The target is a SIMPL domain-containing protein from Rhodobacterales: MWRVAVLAILVGIGLTARASAQDTPRLISVTGEGQVEVAPDMAIITLGVTHEAKNAQDAMAEVSKAVTGILTRLGETGIENRDIQTSRFSLNPVWSNRNSSNGNRAEITGFSASNAVSVRVRDLSVLGAVLTQVVQDGANDFNGLQFALQDPEPLMETARTRAVQDAMAKAQQMAAAAGVTLGAVQSIAEHSGRNQPVMMERAMMSDSSIPIAEGEVSISASVSMEFAIEN

The starting binder is a nanobody (VHH): QVQLQESGGGLVQPGGSLRLSCAASGGSLDRYVMSWVRQAPGEGREWVSSIIWSIGHTFYADSVKGRFTIARDNVKNTLYLLMDSLKSDDTAVYYCAKGRKMMAGDSADHWGQGTQVTVSS

The two are predicted to dock like this:
């Protein structure tokens, strides 16, 4: 009884508040998409530097030496400090895997130290040389390669314009198909866009020692728009 | 179960040539470094050559540079090692390796069964 009475009161109050709900506007709601595809002009290489040693200090010293050599080489190649990032240093024990009836315990047999180095290469023609040099200086893991654009903002502006134009075309098509007149824009909302590379396989290099990715980077924008409907 | 299968080994005379193949199955190699690693009798594994699959960039051990060529066929998912000017100290079992290491001879995520190369007069 009490719960039913409270629900009836809230529903009753809700019904009177519903009387304040305005007529729903007649709207066409659409999402427009815009894209710009261009060849990348930059790469981000991420490499691992890992060394093992019997004691932790030696493992850390070997990684520090290798990273220092890599940074020096990159500077000599003309890569600026702002285009180089190093990860946090990590250090982990190496355990024996043997089961032993003598005490029945795993033992630390050494230590593994590691770092990651990320390099932004703004001239793709030197990407192969940079890879060769940093591997010679102690980078021993391949952690990734990402192609990107140095200045995406003008292309994002173009993508947004195309997204709005796409939404307007869709709304006009829908209005025409429905036999109504498209009215004024009621709202525009941009959704967060992301740069996503579109990797396309392209012409093979005649010299396999100079590999450059031939794909495209896609910069996209998405907008939601509402249009009034007019008879 | 085994997704790397080597072939093309054999017996050759010094100065001869061989082509090794490694057929890979089980999906894209684009995130991996593919390597050739060899092991002579009584010795540890020795890194020979690597290729970063996605971009085709290659690395060679000094002992084989200028004589060996690593290559890939992305359509067939097949790794190759073209070996020229073979020497007696190239005699070893040659393994195909899949991983992220570019110049290490004893660490990979997956290994093939190996193919024997013997260079003798």
């Amino acid at each position: 009884m009490w719960r039913v009475a409270v629900l009836a009161i809230l529903v009753g109050i809700g019904l009177t508040a519903r009387a304040s709900a305005q007529d729903t506007p007649r709207l066409i709601s659409v999402t427009g998409e815009g894209q710009v595809e261009v060849a990348p002009d930059m790469a981000i290489i991420t490499l691992g530097v890992t060394h093992e040693a019997k004691n932790a200090q030696d493992a850390m010293a070997e990684v520090s030496k290798a990273v220092t050599g890599i940074l020096t080489r990159l500077g000599e190649t003309g890569i600026e400090n702002r285009d180089i990032q190093t990860s946090r240093f990590s250090l982990n024990p190496v355990w024996s895997n043997r089961n032993s009836s003598n005490g029945n315990r795993a033992e630390i047999t050494g230590f593994s130290a590691s770092n990651a180095v990320s390099v932004r290469v703004r001239d793709l023609s030197v990407l192969g040389a940079v890879l060769t040099q940093v591997v010679q200086d102690g980078a021993n893991d391949f952690n990734g390669l990402q192609f990107a654009l140095q200045d995406p903002e003008p292309l994002m502006e173009t993508a947004r314009t195309r997204a709005v134009q796409d939404a307007m075309a869709k709304a006009q098509q829908m209005a025409a198909a429905a036999g109504v007149t498209l009215g004024a824009v009621q709202s525009i909302a941009e959704h967060s866009g992301r740069n996503q590379p579109v990797m396309m396989e392209r012409a093979m290099m005649s010299d396999s020692s100079i590999p450059i990715a031939e794909g495209e980077v896609s910069i996209s924008a998405s907008v939601s728009m509402e249009f009034a409907i007019e008879n | 179960q085994v997704q790397l299968q080597e072939s093309g080994g054999g017996l050759v005379q010094p100065g001869g040539s061989l082509r090794l193949s490694c057929a890979a199955s089980g999906g894209s190699l684009d995130r991996y470094v593919m390597s050739w690693v060899r092991q002579a009798p009584g010795e540890g594994r020795e890194w020979v050559s690597s290729i970063i699959w996605s971009i085709g960039h290659t690395f060679y051990a000094d002992s084989v540079k200028g004589r060996f060529t690593i290559a890939r066929d992305n359509v067939k998912n097949t790794l190759y090692l073209l070996m020229d000017s073979l020497k007696s100290d190239d005699t070893a079992v040659y393994y195909c390796a899949k991983g992220r290491k570019m110049m290490a001879g004893d660490s990979a995520d997956h290994w093939g069964q190996g193919t024997q190369v013997t260079v003798s007069s």

The site pairs a target helix, carrying Gly128, Leu131, Thr132 and Val135, with strand residues including Leu47, Asn140, Asp141, Phe142 and Leu145. The binder's CDR2 reaches both helix and strand, CDR3 makes backbone hydrogen bonds along the strand, and CDR1 meets Phe142. Numbering is sequential along each chain, not by an antibody scheme. Every structure and effect on binding here is computed, not measured.

We begin with V33Y in CDR1, where the binder's valine rests against target Phe142. Predicted binding worsens sharply relative to the starting design. The mutant cannot be placed on the target with confidence, so there are no new contacts to read, but tyrosine may simply be too big. The starting design remains the current lead.

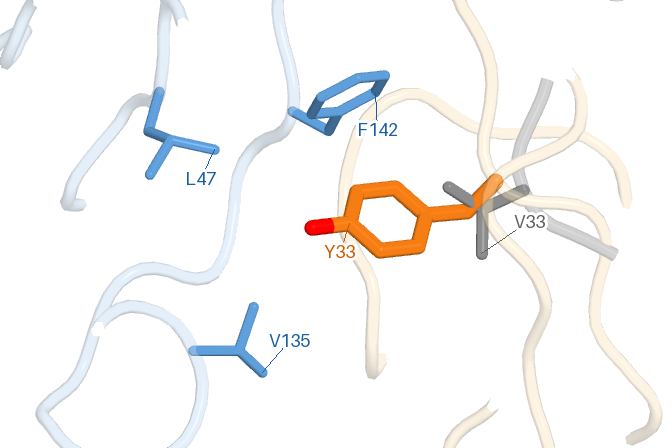
V33Y, with the old side chain in gray, the new one in orange, and target Leu47, Val135 and Phe142 in blue. Dashes in these pictures mark polar contacts in a single prediction; the description keeps to bonds found in a majority of the models.

M102L changes a CDR3 methionine that touches target Leu47, Val135, Asn140, Asp141 and Phe142 and shares a backbone hydrogen bond with Asn140. Its predicted affinity, set against the current lead, comes out ahead. Leucine keeps that bond and the contacts with Asn140 and Phe142, while binder Ile55 gains target Phe147. Since it touches less, the benefit may come from a less flexible side chain that fits more neatly. M102L is carried forward.

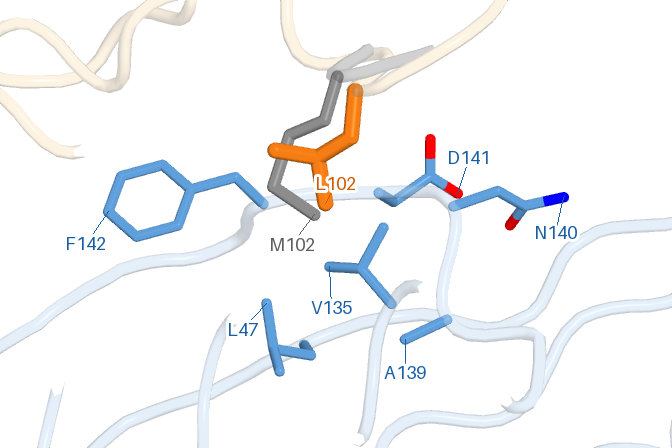
M102L among target Leu47, Val135, Asn140, Asp141 and Phe142.

M103D replaces the neighbouring methionine, which leans on target Val135. With aspartate on the binder, computed binding is down. The binder shifts, and Asp103 only grazes target Asn140. A short, charged side chain is probably poor cover for the hydrophobic valine, and Met103 stays.

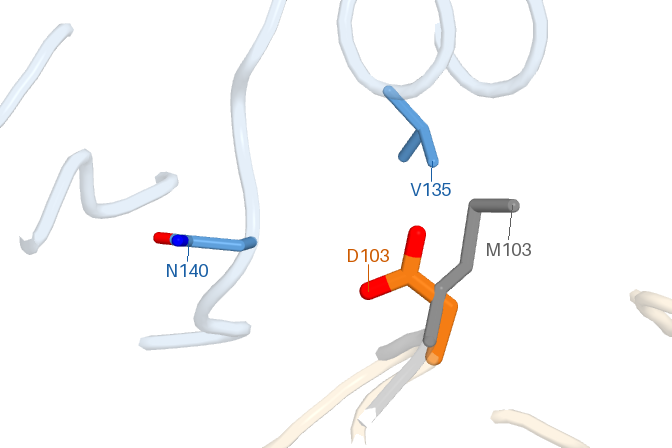
M103D beside target Val135 and Asn140.

K101L exchanges a binder lysine that lies against target Asp141 and forms a salt bridge with it. Binding is predicted to worsen. Leucine still touches Asp141 but cannot pair with its charge. In the shifted pose, binder Arg100 takes up the salt bridge and Leu102 loses target Phe142, apparently a poor trade, so Lys101 is kept.

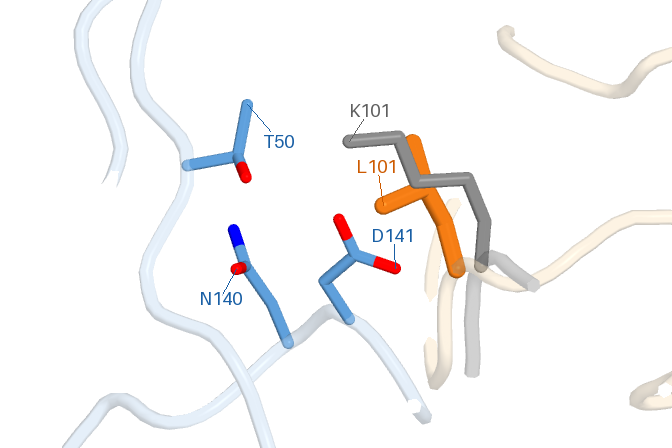
K101L with target Thr50, Asn140 and Asp141.

S54L alters a CDR2 serine that just brushes target Phe142. In modelled affinity, this mutant comes out ahead of the current lead. The leucine lightly touches target Leu145, Phe147 and Glu201, and the binder resettles so that its Ile55 meets target Pro211. A nonpolar side chain plausibly suits this largely hydrophobic patch, though its own contacts are tenuous. S54L joins M102L.

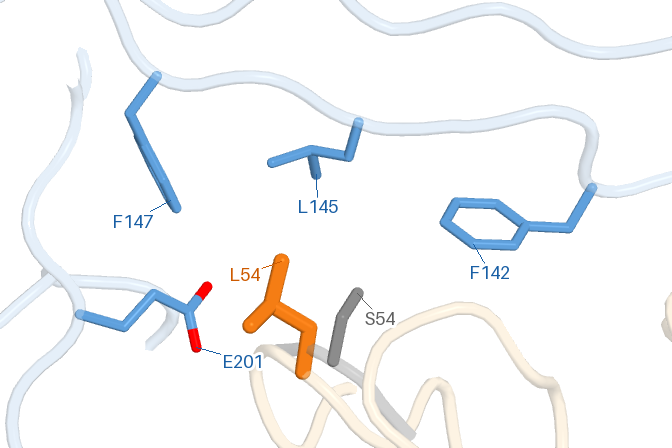
S54L near target Phe142, Leu145, Phe147 and Glu201.

M103F puts a ring in place of the binder methionine that contacts target Val135. Predicted binding is far down on the current lead. Phe103 still reaches Val135, but the pose moves and binder Ile55 loses target Pro211. Taken with the aspartate result, this suggests a need for a side chain that is pliable as well as nonpolar. Methionine is retained.

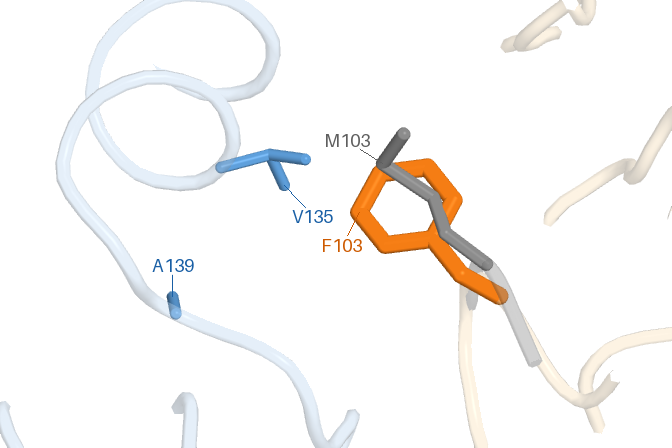
M103F by target Val135 and Ala139, with the old binder laid onto the new pose.

G56A adds a methyl group to a CDR2 glycine that skims Asp207 and Ser208 in a target loop. Computed binding improves. Alanine makes only glancing contact with target Pro211, which binder Ile55 gives up, so the contacts do not explain the gain. Perhaps alanine steadies the CDR2 backbone. The current lead now carries G56A too.

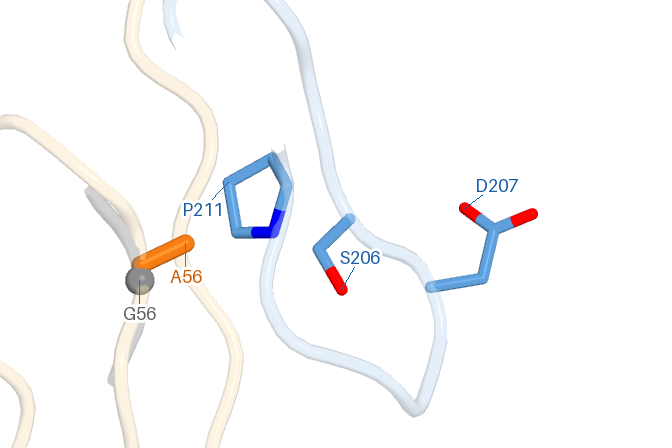
G56A alongside target Ser206, Asp207 and Pro211.

H57F swaps a binder histidine that sits against target Gly128 and Leu131, hydrogen bonding to the Gly128 backbone and to Thr132. Its expected affinity comes out behind the current lead. Phenylalanine touches Gly128, Leu131 and target Ile210 but makes neither hydrogen bond, and binder Ile52 loses its contact with Leu131 as the pose shifts. The polar ring nitrogens seem worth keeping, and His57 stays.

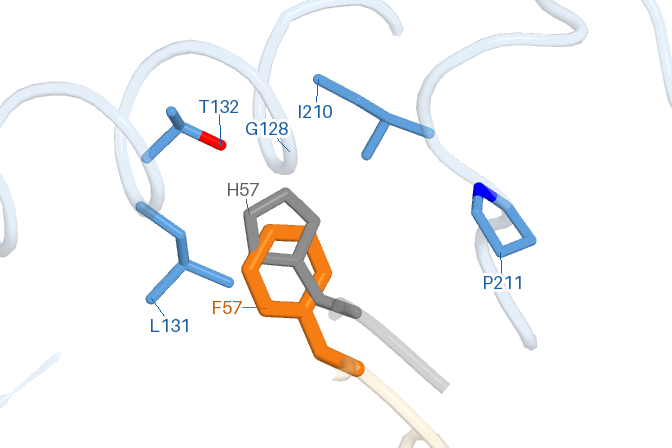
H57F with target Gly128, Leu131, Thr132 and Ile210.

L54W enlarges the binder leucine that, in the current lead, nestles against target Leu145 and Met200. With tryptophan there, modelled binding is steeply down. No reliable pose emerges. The position plausibly has room for more than serine but not for an indole, so leucine remains.

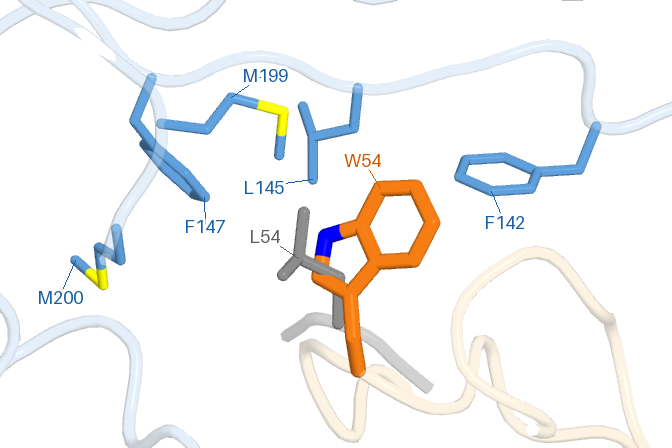
L54W amid target Phe142, Leu145, Phe147, Met199 and Met200.

V33L lengthens the binder valine next to target Phe142 by one carbon. Predicted binding worsens. Leu33 finds no consistent contact, and the binder moves: its Leu102 trades target Phe142 for Val135, and its Arg72 meets target Met205. Even modest extra bulk appears to disturb the fit around Phe142, and the substitution is dropped.

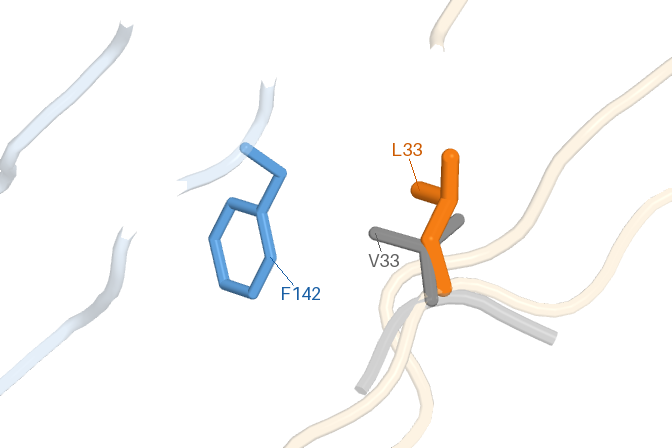
V33L next to target Phe142.

R100F replaces a CDR3 arginine that pairs backbone to backbone with target Phe142 and also hydrogen bonds to that backbone through its side chain. Set against the current lead, its computed affinity comes out far behind. The main-chain bond survives, but the side-chain bond is gone and the pose changes. Arginine likely helps pin CDR3 to the strand, and it stays.

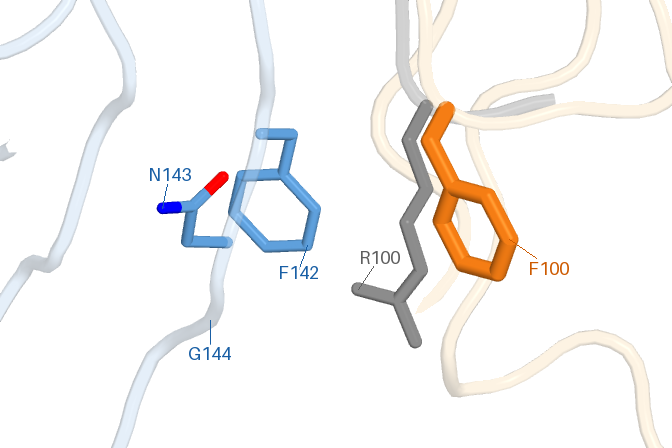
R100F along target Phe142, Asn143 and Gly144.

V33F introduces an aromatic ring where the binder valine touches target Phe142. Predicted binding is far down against the current lead. As with tyrosine, the complex cannot be modelled with confidence, which points to bulk rather than the hydroxyl as the trouble. Val33 is kept.

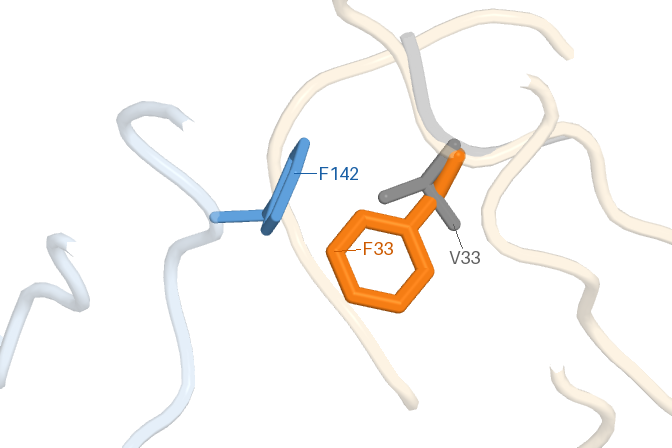
V33F near target Phe142, with the mutant laid onto the earlier design's pose.

A56H changes the binder alanine at the fringe of target Pro211. Binding worsens in the prediction. Histidine makes no lasting target contact, so it presumably adds bulk and polarity for no return. The current lead keeps alanine.

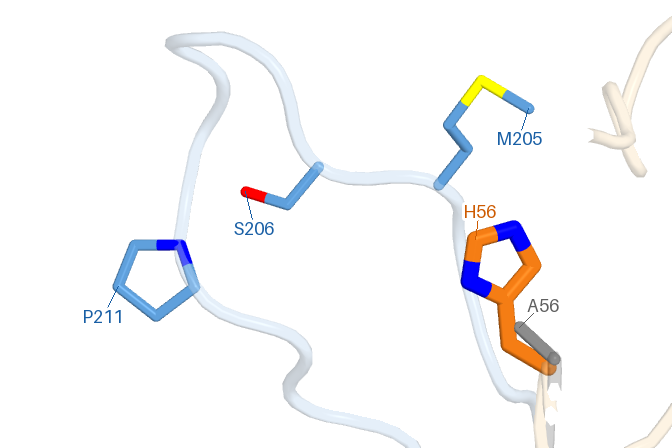
A56H near target Met205, Ser206 and Pro211.

F59Y adds a hydroxyl to the CDR2 phenylalanine resting on target Val135. Its modelled affinity comes out behind the current lead. Tyrosine keeps Val135, touches target Leu131 and hydrogen bonds to its backbone, so the contacts do not account for the loss. Taking the hydroxyl out of water may cost more than the bond repays. Phe59 stays.

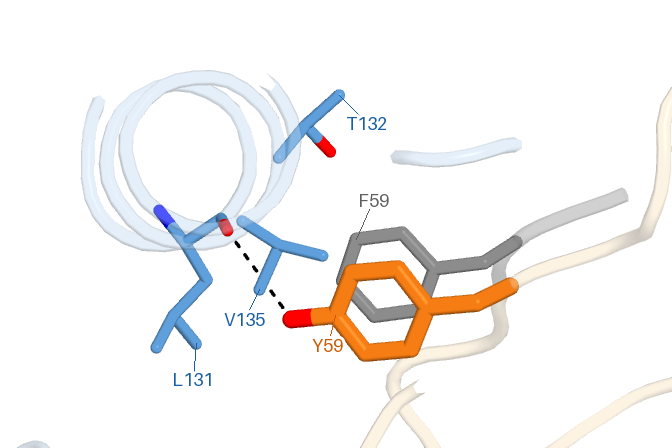
F59Y against target Leu131, Thr132 and Val135.

The best design overall carries S54L, G56A and M102L: QVQLQESGGGLVQPGGSLRLSCAASGGSLDRYVMSWVRQAPGEGREWVSSIIWLIAHTFYADSVKGRFTIARDNVKNTLYLLMDSLKSDDTAVYYCAKGRKLMAGDSADHWGQGTQVTVSS

It is predicted to bind far better than the start, with moderate confidence in the modelled interface.

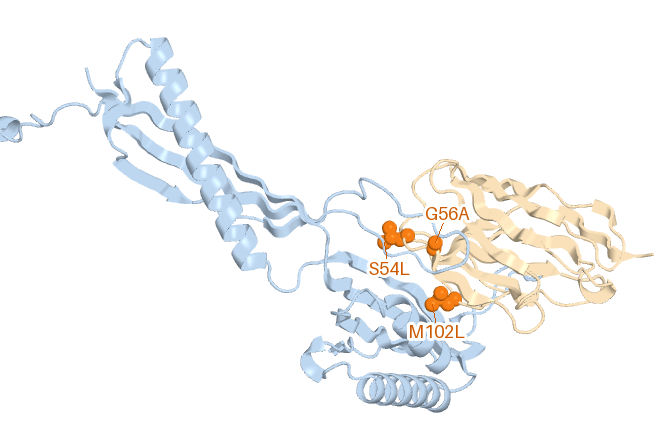
The whole final complex, with the target in pale blue, the binder in pale orange, and binder Leu54, Ala56 and Leu102 as orange spheres.

The predictions favor a binder that surrounds target Phe142 with compact aliphatic side chains, here Val33, Ile52 and Leu102, and covers the patch around target Leu145 with Leu54 and Ile55. Over target Val135 they prefer the binder's nonpolar Phe59 and flexible Met103, and at binder position 56, alanine over glycine or histidine. They also favor keeping the polar anchors: binder His57 to target Gly128 and Thr132, binder Lys101 to target Asp141, and binder Arg100 to the backbone of target Phe142. They argue against enlarging binder position 33, placing bulky rings at 54 or 103, adding a negative charge at 103 or a hydroxyl at 59, and trading any of those anchors for a hydrophobic side chain.